Engineer: The binder covers a surface of strands and adjoining loops on septation protein SpoVG, where aromatic side chains lie among charged ones.

The target sequence is MSGIEITEIKIYPFDTSGVGGKTLAMAEITVNNALLIRGFRVIQTKSGGLFVGFPSVKGKDGKWRDQVAAIDNLAQTTIRDRIIEEYKNYGA

The starting minibinder is MKFNLENAEYFHNVMLTQLGGEEAKKLTKLYEKLISNGGSPEYYEEFKKFLARVMDEEYDKYRDEE

This is the structural model for those sequences.
């Protein structure tokens, strides 16, 4: 069992595909009923699959740098899978 | 025909923490224009197009993970 539990997920749909974008939504998660993290993105790949972008900032050099990262593979998979599941349920 | 103004507000607030400089100023200008006009379809499309462009810049970071 990982030391993190995702206790709430909120999906904010904003489908940009109609204007040529790849972002379908943003999401936020609450961890252990204690920590709110905003700025996750649900993104559609060229193959039509979904993946999750972690919160990032664009530096003055134009590069995007993650501000929140999952350093444990199980945590990364849990966060990704839960957000994608919630996104799909939101559209159902 | 209102689009989802709550989501536009969320995107504006979050993207302001992720962008700086002229991009942040442009985003705020477009958002304020959208809100002052009650979410008209024309202003919503302009706001959405701008967000799509700036968010797709980050997407290149993820394209190798197909």
């Amino acid at each position: 069992m990982s030391g993190i539990e995702i206790t709430e997920i909120k999906i904010y749909p904003f489908d940009t595909s109609g204007v040529g974008g790849k972002t379908l939504a943003m999401a936020e998660i609450t961890v252990n009923n204690a920590l709110l993290i905003r700025g996750f993105r649900v993104i559609q790949t060229k193959s039509g699959g979904l993946f999750v972008g972690f919160p990032s900032v664009k530096g003055k050099d134009g590069k995007w740098r993650d501000q929140v990262a999952a350093i444990d593979n199980l945590a990364q998979t849990t966060i990704r899978d839960r957000i994608i599941e919630e996104y799909k349920n939101y559209g159902a | 025909m209102k689009f989802n103004l709550e989501n536009a507000e969320y995107f504006h607030n979050v993207m302001l923490t992720q962008l700086g400089g002229e991009e942040a100023k442009k985003l705020t200008k477009l958002y304020e224009k959208l809100i002052s006009n009650g979410g008209s379809p024309e202003y919503y499309e302009e706001f959405k197009k701008f967000l799509a462009r700036v968010m797709d810049e980050e997407y290149d970071k993820y394209r190798d993970e197909e």

Analyst: The structures are models, so every effect on binding is a prediction rather than a measurement.

Engineer: Does Y10K/Y44M, in helices 1 and 3, leave the target bound more firmly than the starting design does?

Analyst: No, about as firmly in the prediction. Binder K10 keeps tyrosine's contact with target Y12 but loses target M26 and the hydrogen bond to E28. Binder M44 gives up target F14. The start remains the working design.

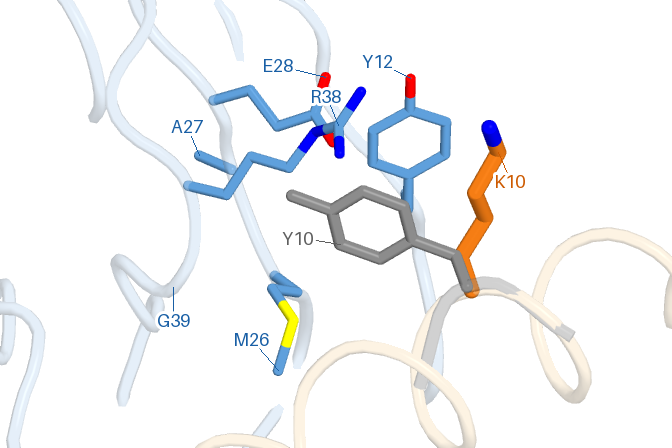
Y10K near target Y12, M26 and E28, with the old side chain gray, the new one orange and target residues blue. Only one of the repeated predictions is pictured each time, with dashes for its possible hydrogen bonds; the text goes by what most predictions agree on, which may be fewer bonds.

Engineer: Does K61L, in helix 3, gain or lose affinity?

Analyst: Neither, as modelled. Leucine trades a hydrogen bond to target S56 and a salt bridge to D66 for packing against W64. Binder Y62 picks up a hydrogen bond to target D66, which may compensate.

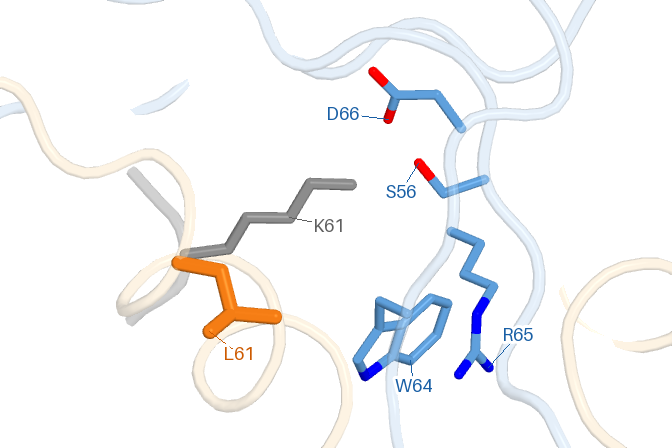
K61L beside target S56, W64 and D66.

Engineer: Does Q18V/K61N make a weaker binder?

Analyst: Not weaker, just equivalent by prediction. In helix 1, valine loses glutamine's hydrogen bond to target R41 but keeps the backbone bond to target K58. Binder N61 makes no lasting contact, so the lost polar links appear dispensable.

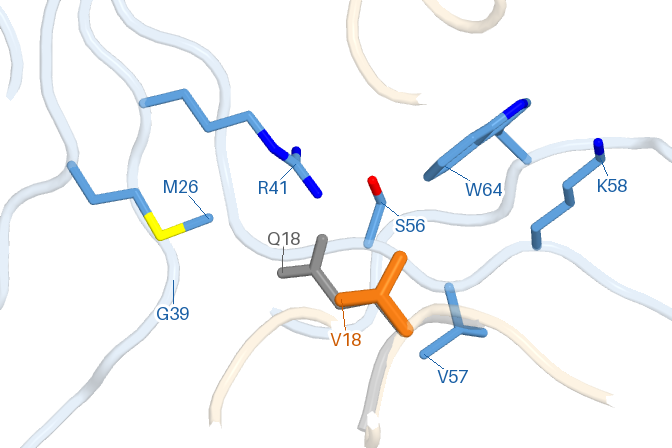
Q18V among target R41, K58 and W64.

Engineer: Does F11V/M55L hold the target more firmly?

Analyst: Yes, the predicted hold is firmer, and this becomes the working design. In helix 1, the smaller valine retains target F14 and M26 while releasing Y12 and A25. In helix 3, leucine still meets target T23 and R41, without the backbone hydrogen bond to R41. These branched side chains may fit better, but neither can be credited alone.

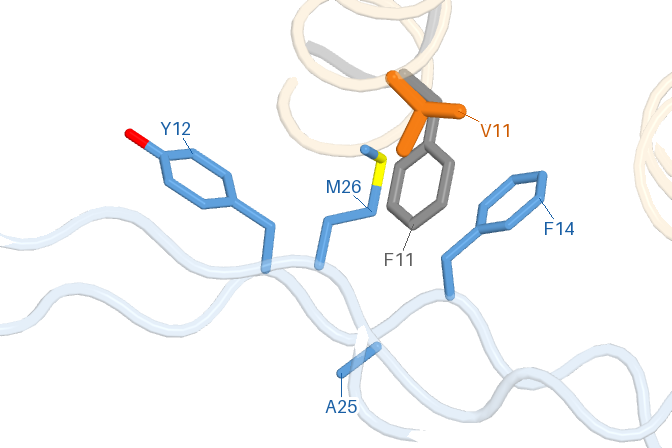
F11V facing target Y12, F14 and M26.

Engineer: Is affinity gained or lost with Y44F?

Analyst: No real change is predicted. Either ring rests against target F14 from helix 3, suggesting that the hydroxyl adds little.

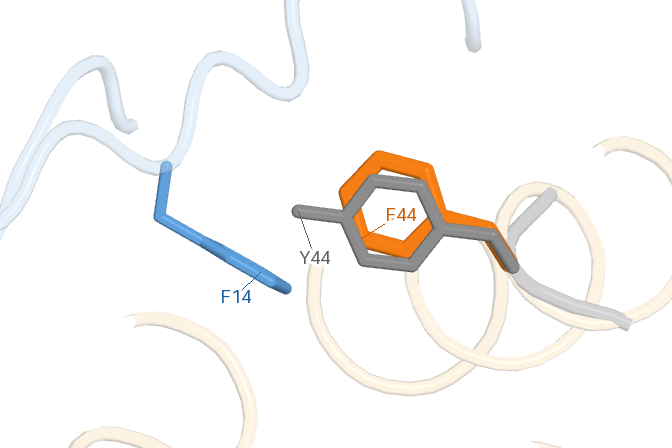
Y44F beside target F14.

Engineer: Does F47Y/K48L, also in helix 3, weaken the binder?

Analyst: No, it is computed to be equivalent. Both positions still touch target F14. Leucine lacks lysine's hydrogen bond to the backbone of target D15, but reaches target V19, possibly an even exchange.

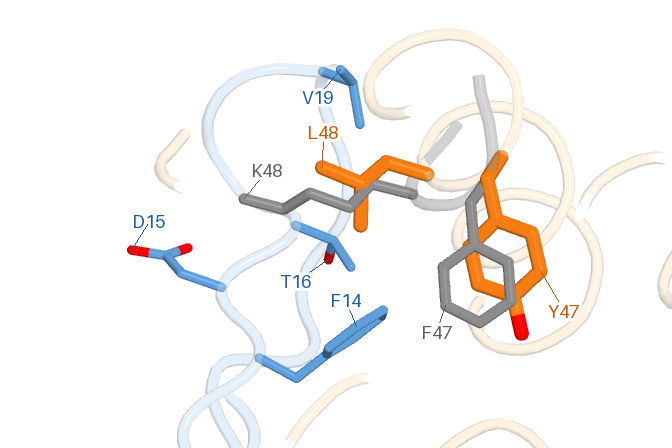
F47Y/K48L near target F14, D15 and V19.

Engineer: Does L19W, in the loop after helix 1, give a firmer grip?

Analyst: No, the predicted grip is far weaker. Leucine lies against target K58 and W64, whereas tryptophan keeps only W64. Binder Q18 also loses its backbone hydrogen bond to target K58, so the bulky ring may displace the neighboring backbone. Leucine stays.

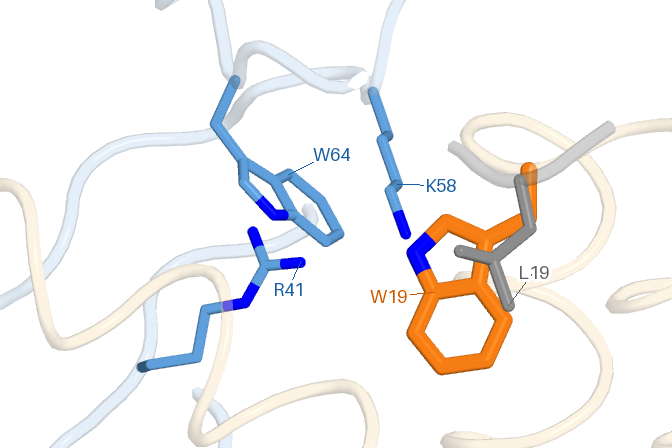
L19W near target K58 and W64.

Engineer: Does K49Q/E58N, in helix 3, raise or lower affinity?

Analyst: Modelled affinity is about level. Glutamine preserves the contact with target V19. Asparagine stays against target W64 but forfeits the salt bridge to R41. That arginine also loses its hydrogen bond to binder Q18 and gains one to the backbone of binder L55.

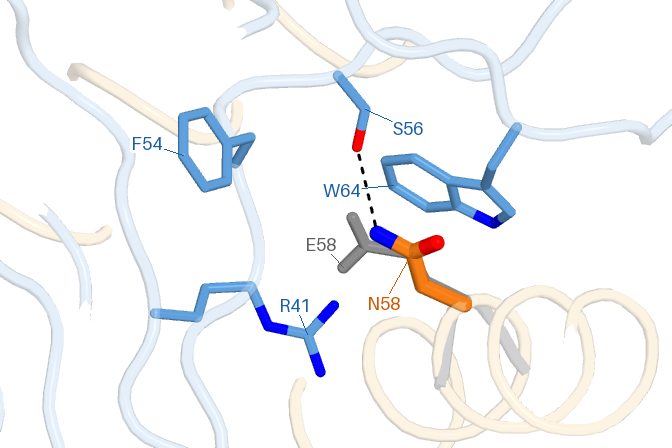
E58N beside target R41 and W64.

Engineer: Is F47L/L55M a weaker binder?

Analyst: Just equivalent, in the prediction. Binder position 47 loses target F14, while methionine reaches that ring and restores the backbone hydrogen bond to target R41. The effects may cancel.

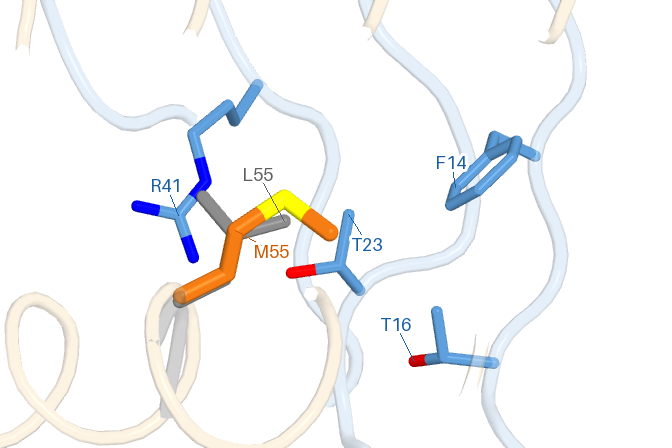
L55M among target F14, T23 and R41.

Engineer: Is the target held more firmly with Y10G/E45L?

Analyst: No, less firmly as modelled. Binder Y10 spans target Y12, M26, E28 and R38, whereas glycine only grazes Y12. Position 45 touches target V19 either way. Since lysine is tolerated at binder position 10, the cost may come from having no side chain at all, or from glycine loosening the helix, though the pair is not separated.

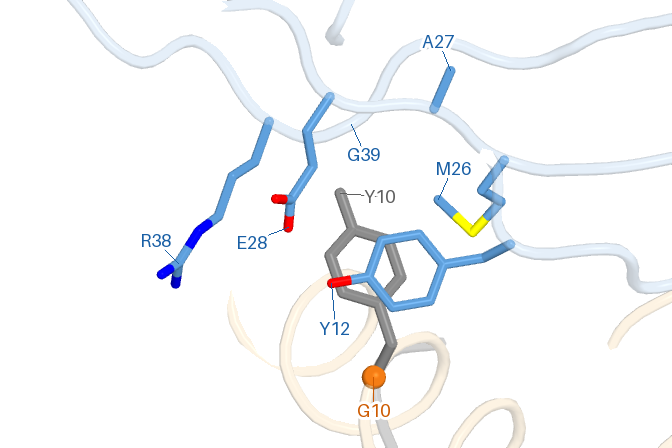
Y10G opposite target Y12, M26, E28 and R38.

Engineer: Does D60A/K61N, late in helix 3, lose or gain affinity?

Analyst: It gains predicted affinity, and both substitutions are carried forward. Their own contacts don't explain why: before and after, position 60 has no stable partner and 61 only brushes target W64. Elsewhere, binder V14 gains target G39, and binder M15 and L55 gain target M26, so the binder may settle differently.

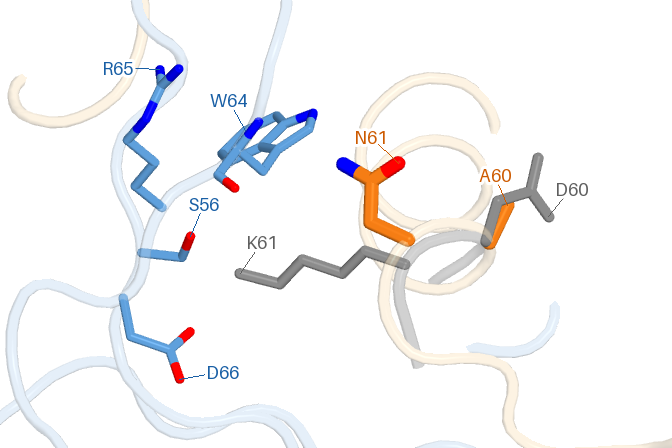
D60A/K61N with target S56, W64 and D66.

Engineer: Does K48F/L55H weaken binding?

Analyst: Yes, predicted binding is much weaker. Phenylalanine keeps target F14 but loses the bond to the D15 backbone. Histidine adds a hydrogen bond to target T23 and keeps R41, but loses M26. A polar ring may suit this spot less than leucine or methionine does, although the bulk at binder position 48 could also matter.

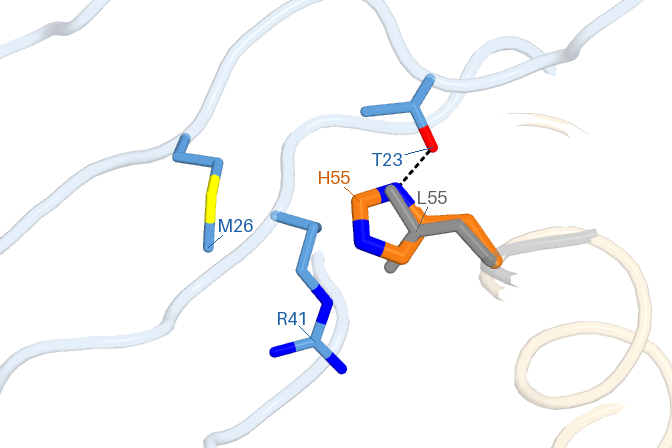
L55H among target T23, M26 and R41.

Engineer: Does N7A, in helix 1, bind more firmly than the working design?

Analyst: Yes, more firmly by prediction, so it is kept. Alanine still sits against target Y12 and P13, despite losing the hydrogen bond to the P13 backbone. Binder E6 gains a salt bridge to target K10 and contact with Y12. A small, helix-favoring residue plausibly helps this end seat.

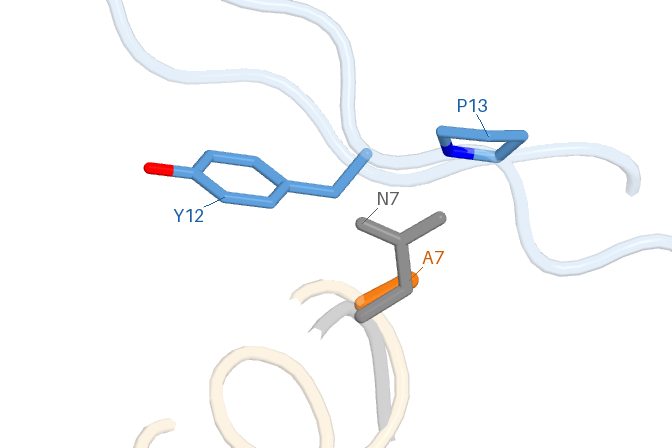
N7A beside target Y12 and P13.

Engineer: Which way does affinity move with E57F/Y62H, in helix 3?

Analyst: Predicted affinity falls sharply. Binder E57 supplies a salt bridge to target K58 and a hydrogen bond to W64. Binder Y62 lies against target F51 and hydrogen-bonds to D66 and the F54 backbone. Neither replacement keeps a lasting contact, and either loss could be responsible.

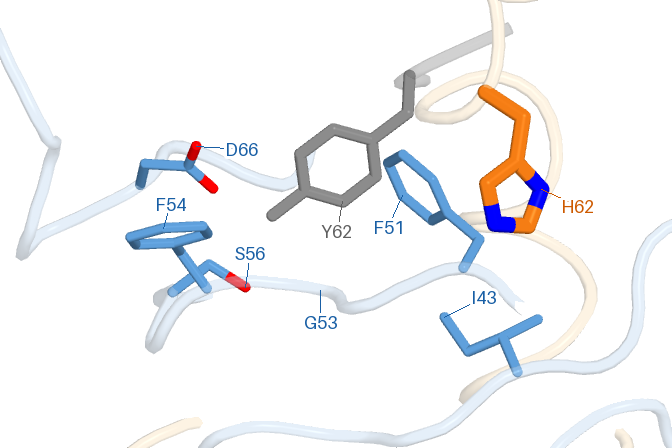
Y62H near target F51, F54 and D66.

Engineer: Does E45F/K48E leave the binder weaker?

Analyst: No, the modelled strength is similar. Phenylalanine maintains contact with target V19. Glutamate loses the bond to target D15 but lies along F14, T16 and V19, so positive charge seems unnecessary at binder position 48.

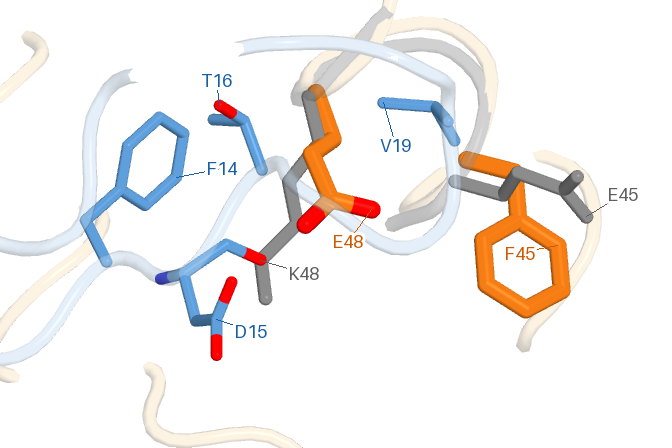
E45F/K48E along target F14, T16 and V19.

Engineer: Does K48A alone tighten the hold?

Analyst: No, it loosens the predicted hold. Alanine loses the bond to target D15 and merely skims F14, T16 and V19. Leucine and glutamate also lack that bond without an evident penalty, so lost packing is the likelier cause.

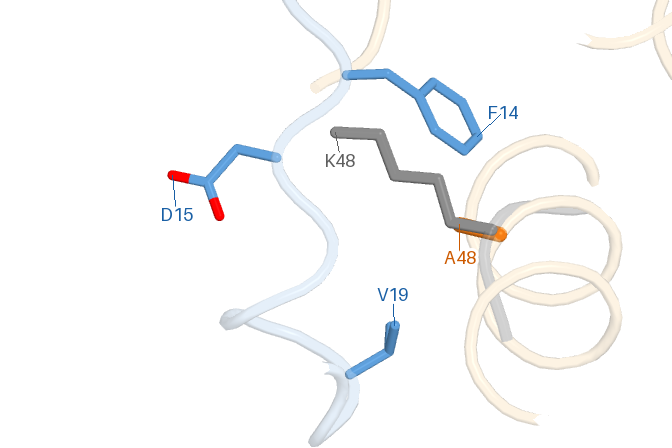
K48A near target F14, D15 and V19.

Engineer: Does N61D/E66Q gain or lose affinity?

Analyst: Neither is predicted. Position 61 still only brushes target W64, and now K63 too. The binder's last residue loses a glancing contact with target K46. Both positions look peripheral.

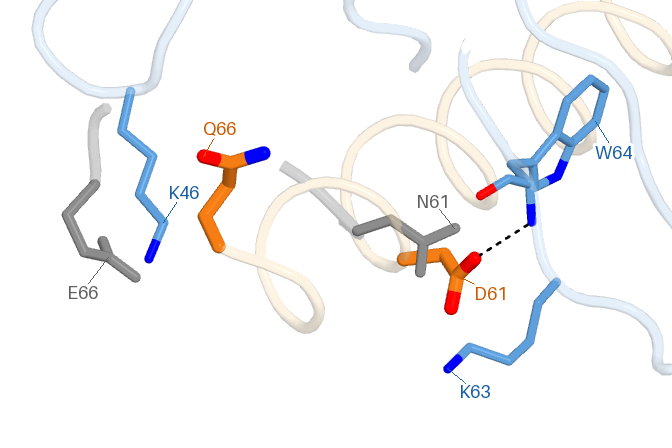
N61D/E66Q with target K46, K63 and W64.

Engineer: Does E58A/E66Q make binding weaker?

Analyst: Not weaker, about equal as computed. Alanine retains target W64 but loses the salt bridge to R41, and binder Q66 has no steady partner. As with E58N, that bridge appears expendable.

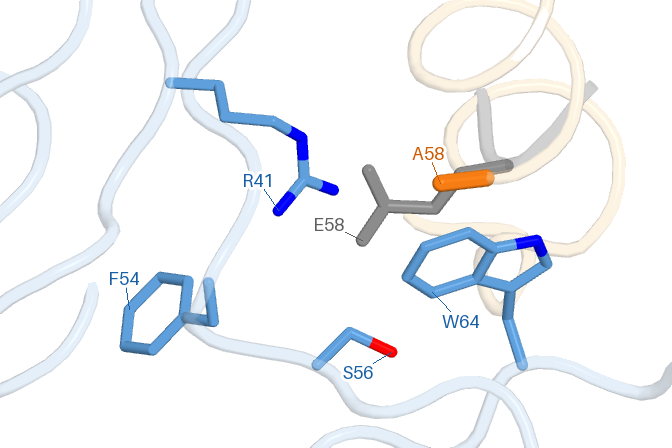
E58A beside target R41 and W64.

Engineer: Which design is best overall?

Analyst: The one carrying N7A/F11V/M55L/D60A/K61N. It is predicted to bind far better than the start, with a confidently modelled interface.

Its sequence is MKFNLEAAEYVHNVMLTQLGGEEAKKLTKLYEKLISNGGSPEYYEEFKKFLARVLDEEYANYRDEE

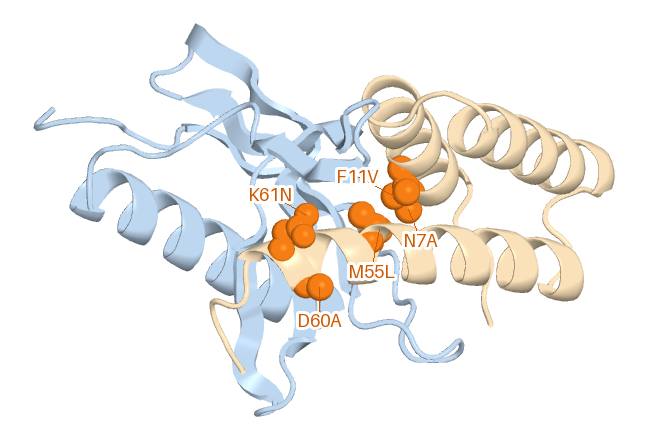
The final complex, with the target pale blue, the binder pale orange and side chains that differ from the start as orange spheres.

Engineer: What does this target want from a binder?

Analyst: The predictions favor compact, largely nonpolar packing around target Y12, F14 and M26. On the binder, that means alanine at 7, and valine at 11 together with leucine at 55. Positions 10 and 48 seem to need side chains long enough to pack, with some freedom in charge. Toward target K58, W64 and F51, the predictions favor keeping binder L19, E57 and Y62, along with the backbone hydrogen bond from position 18. Binder A60 and N61 help as a pair, apparently indirectly, while the salt bridge from position 58 looks optional.

They argue against tryptophan at 19 and alanine at 48. From paired substitutions only, they also discourage glycine at 10, phenylalanine at 48 with histidine at 55, and giving up the contacts of binder E57 and Y62 together.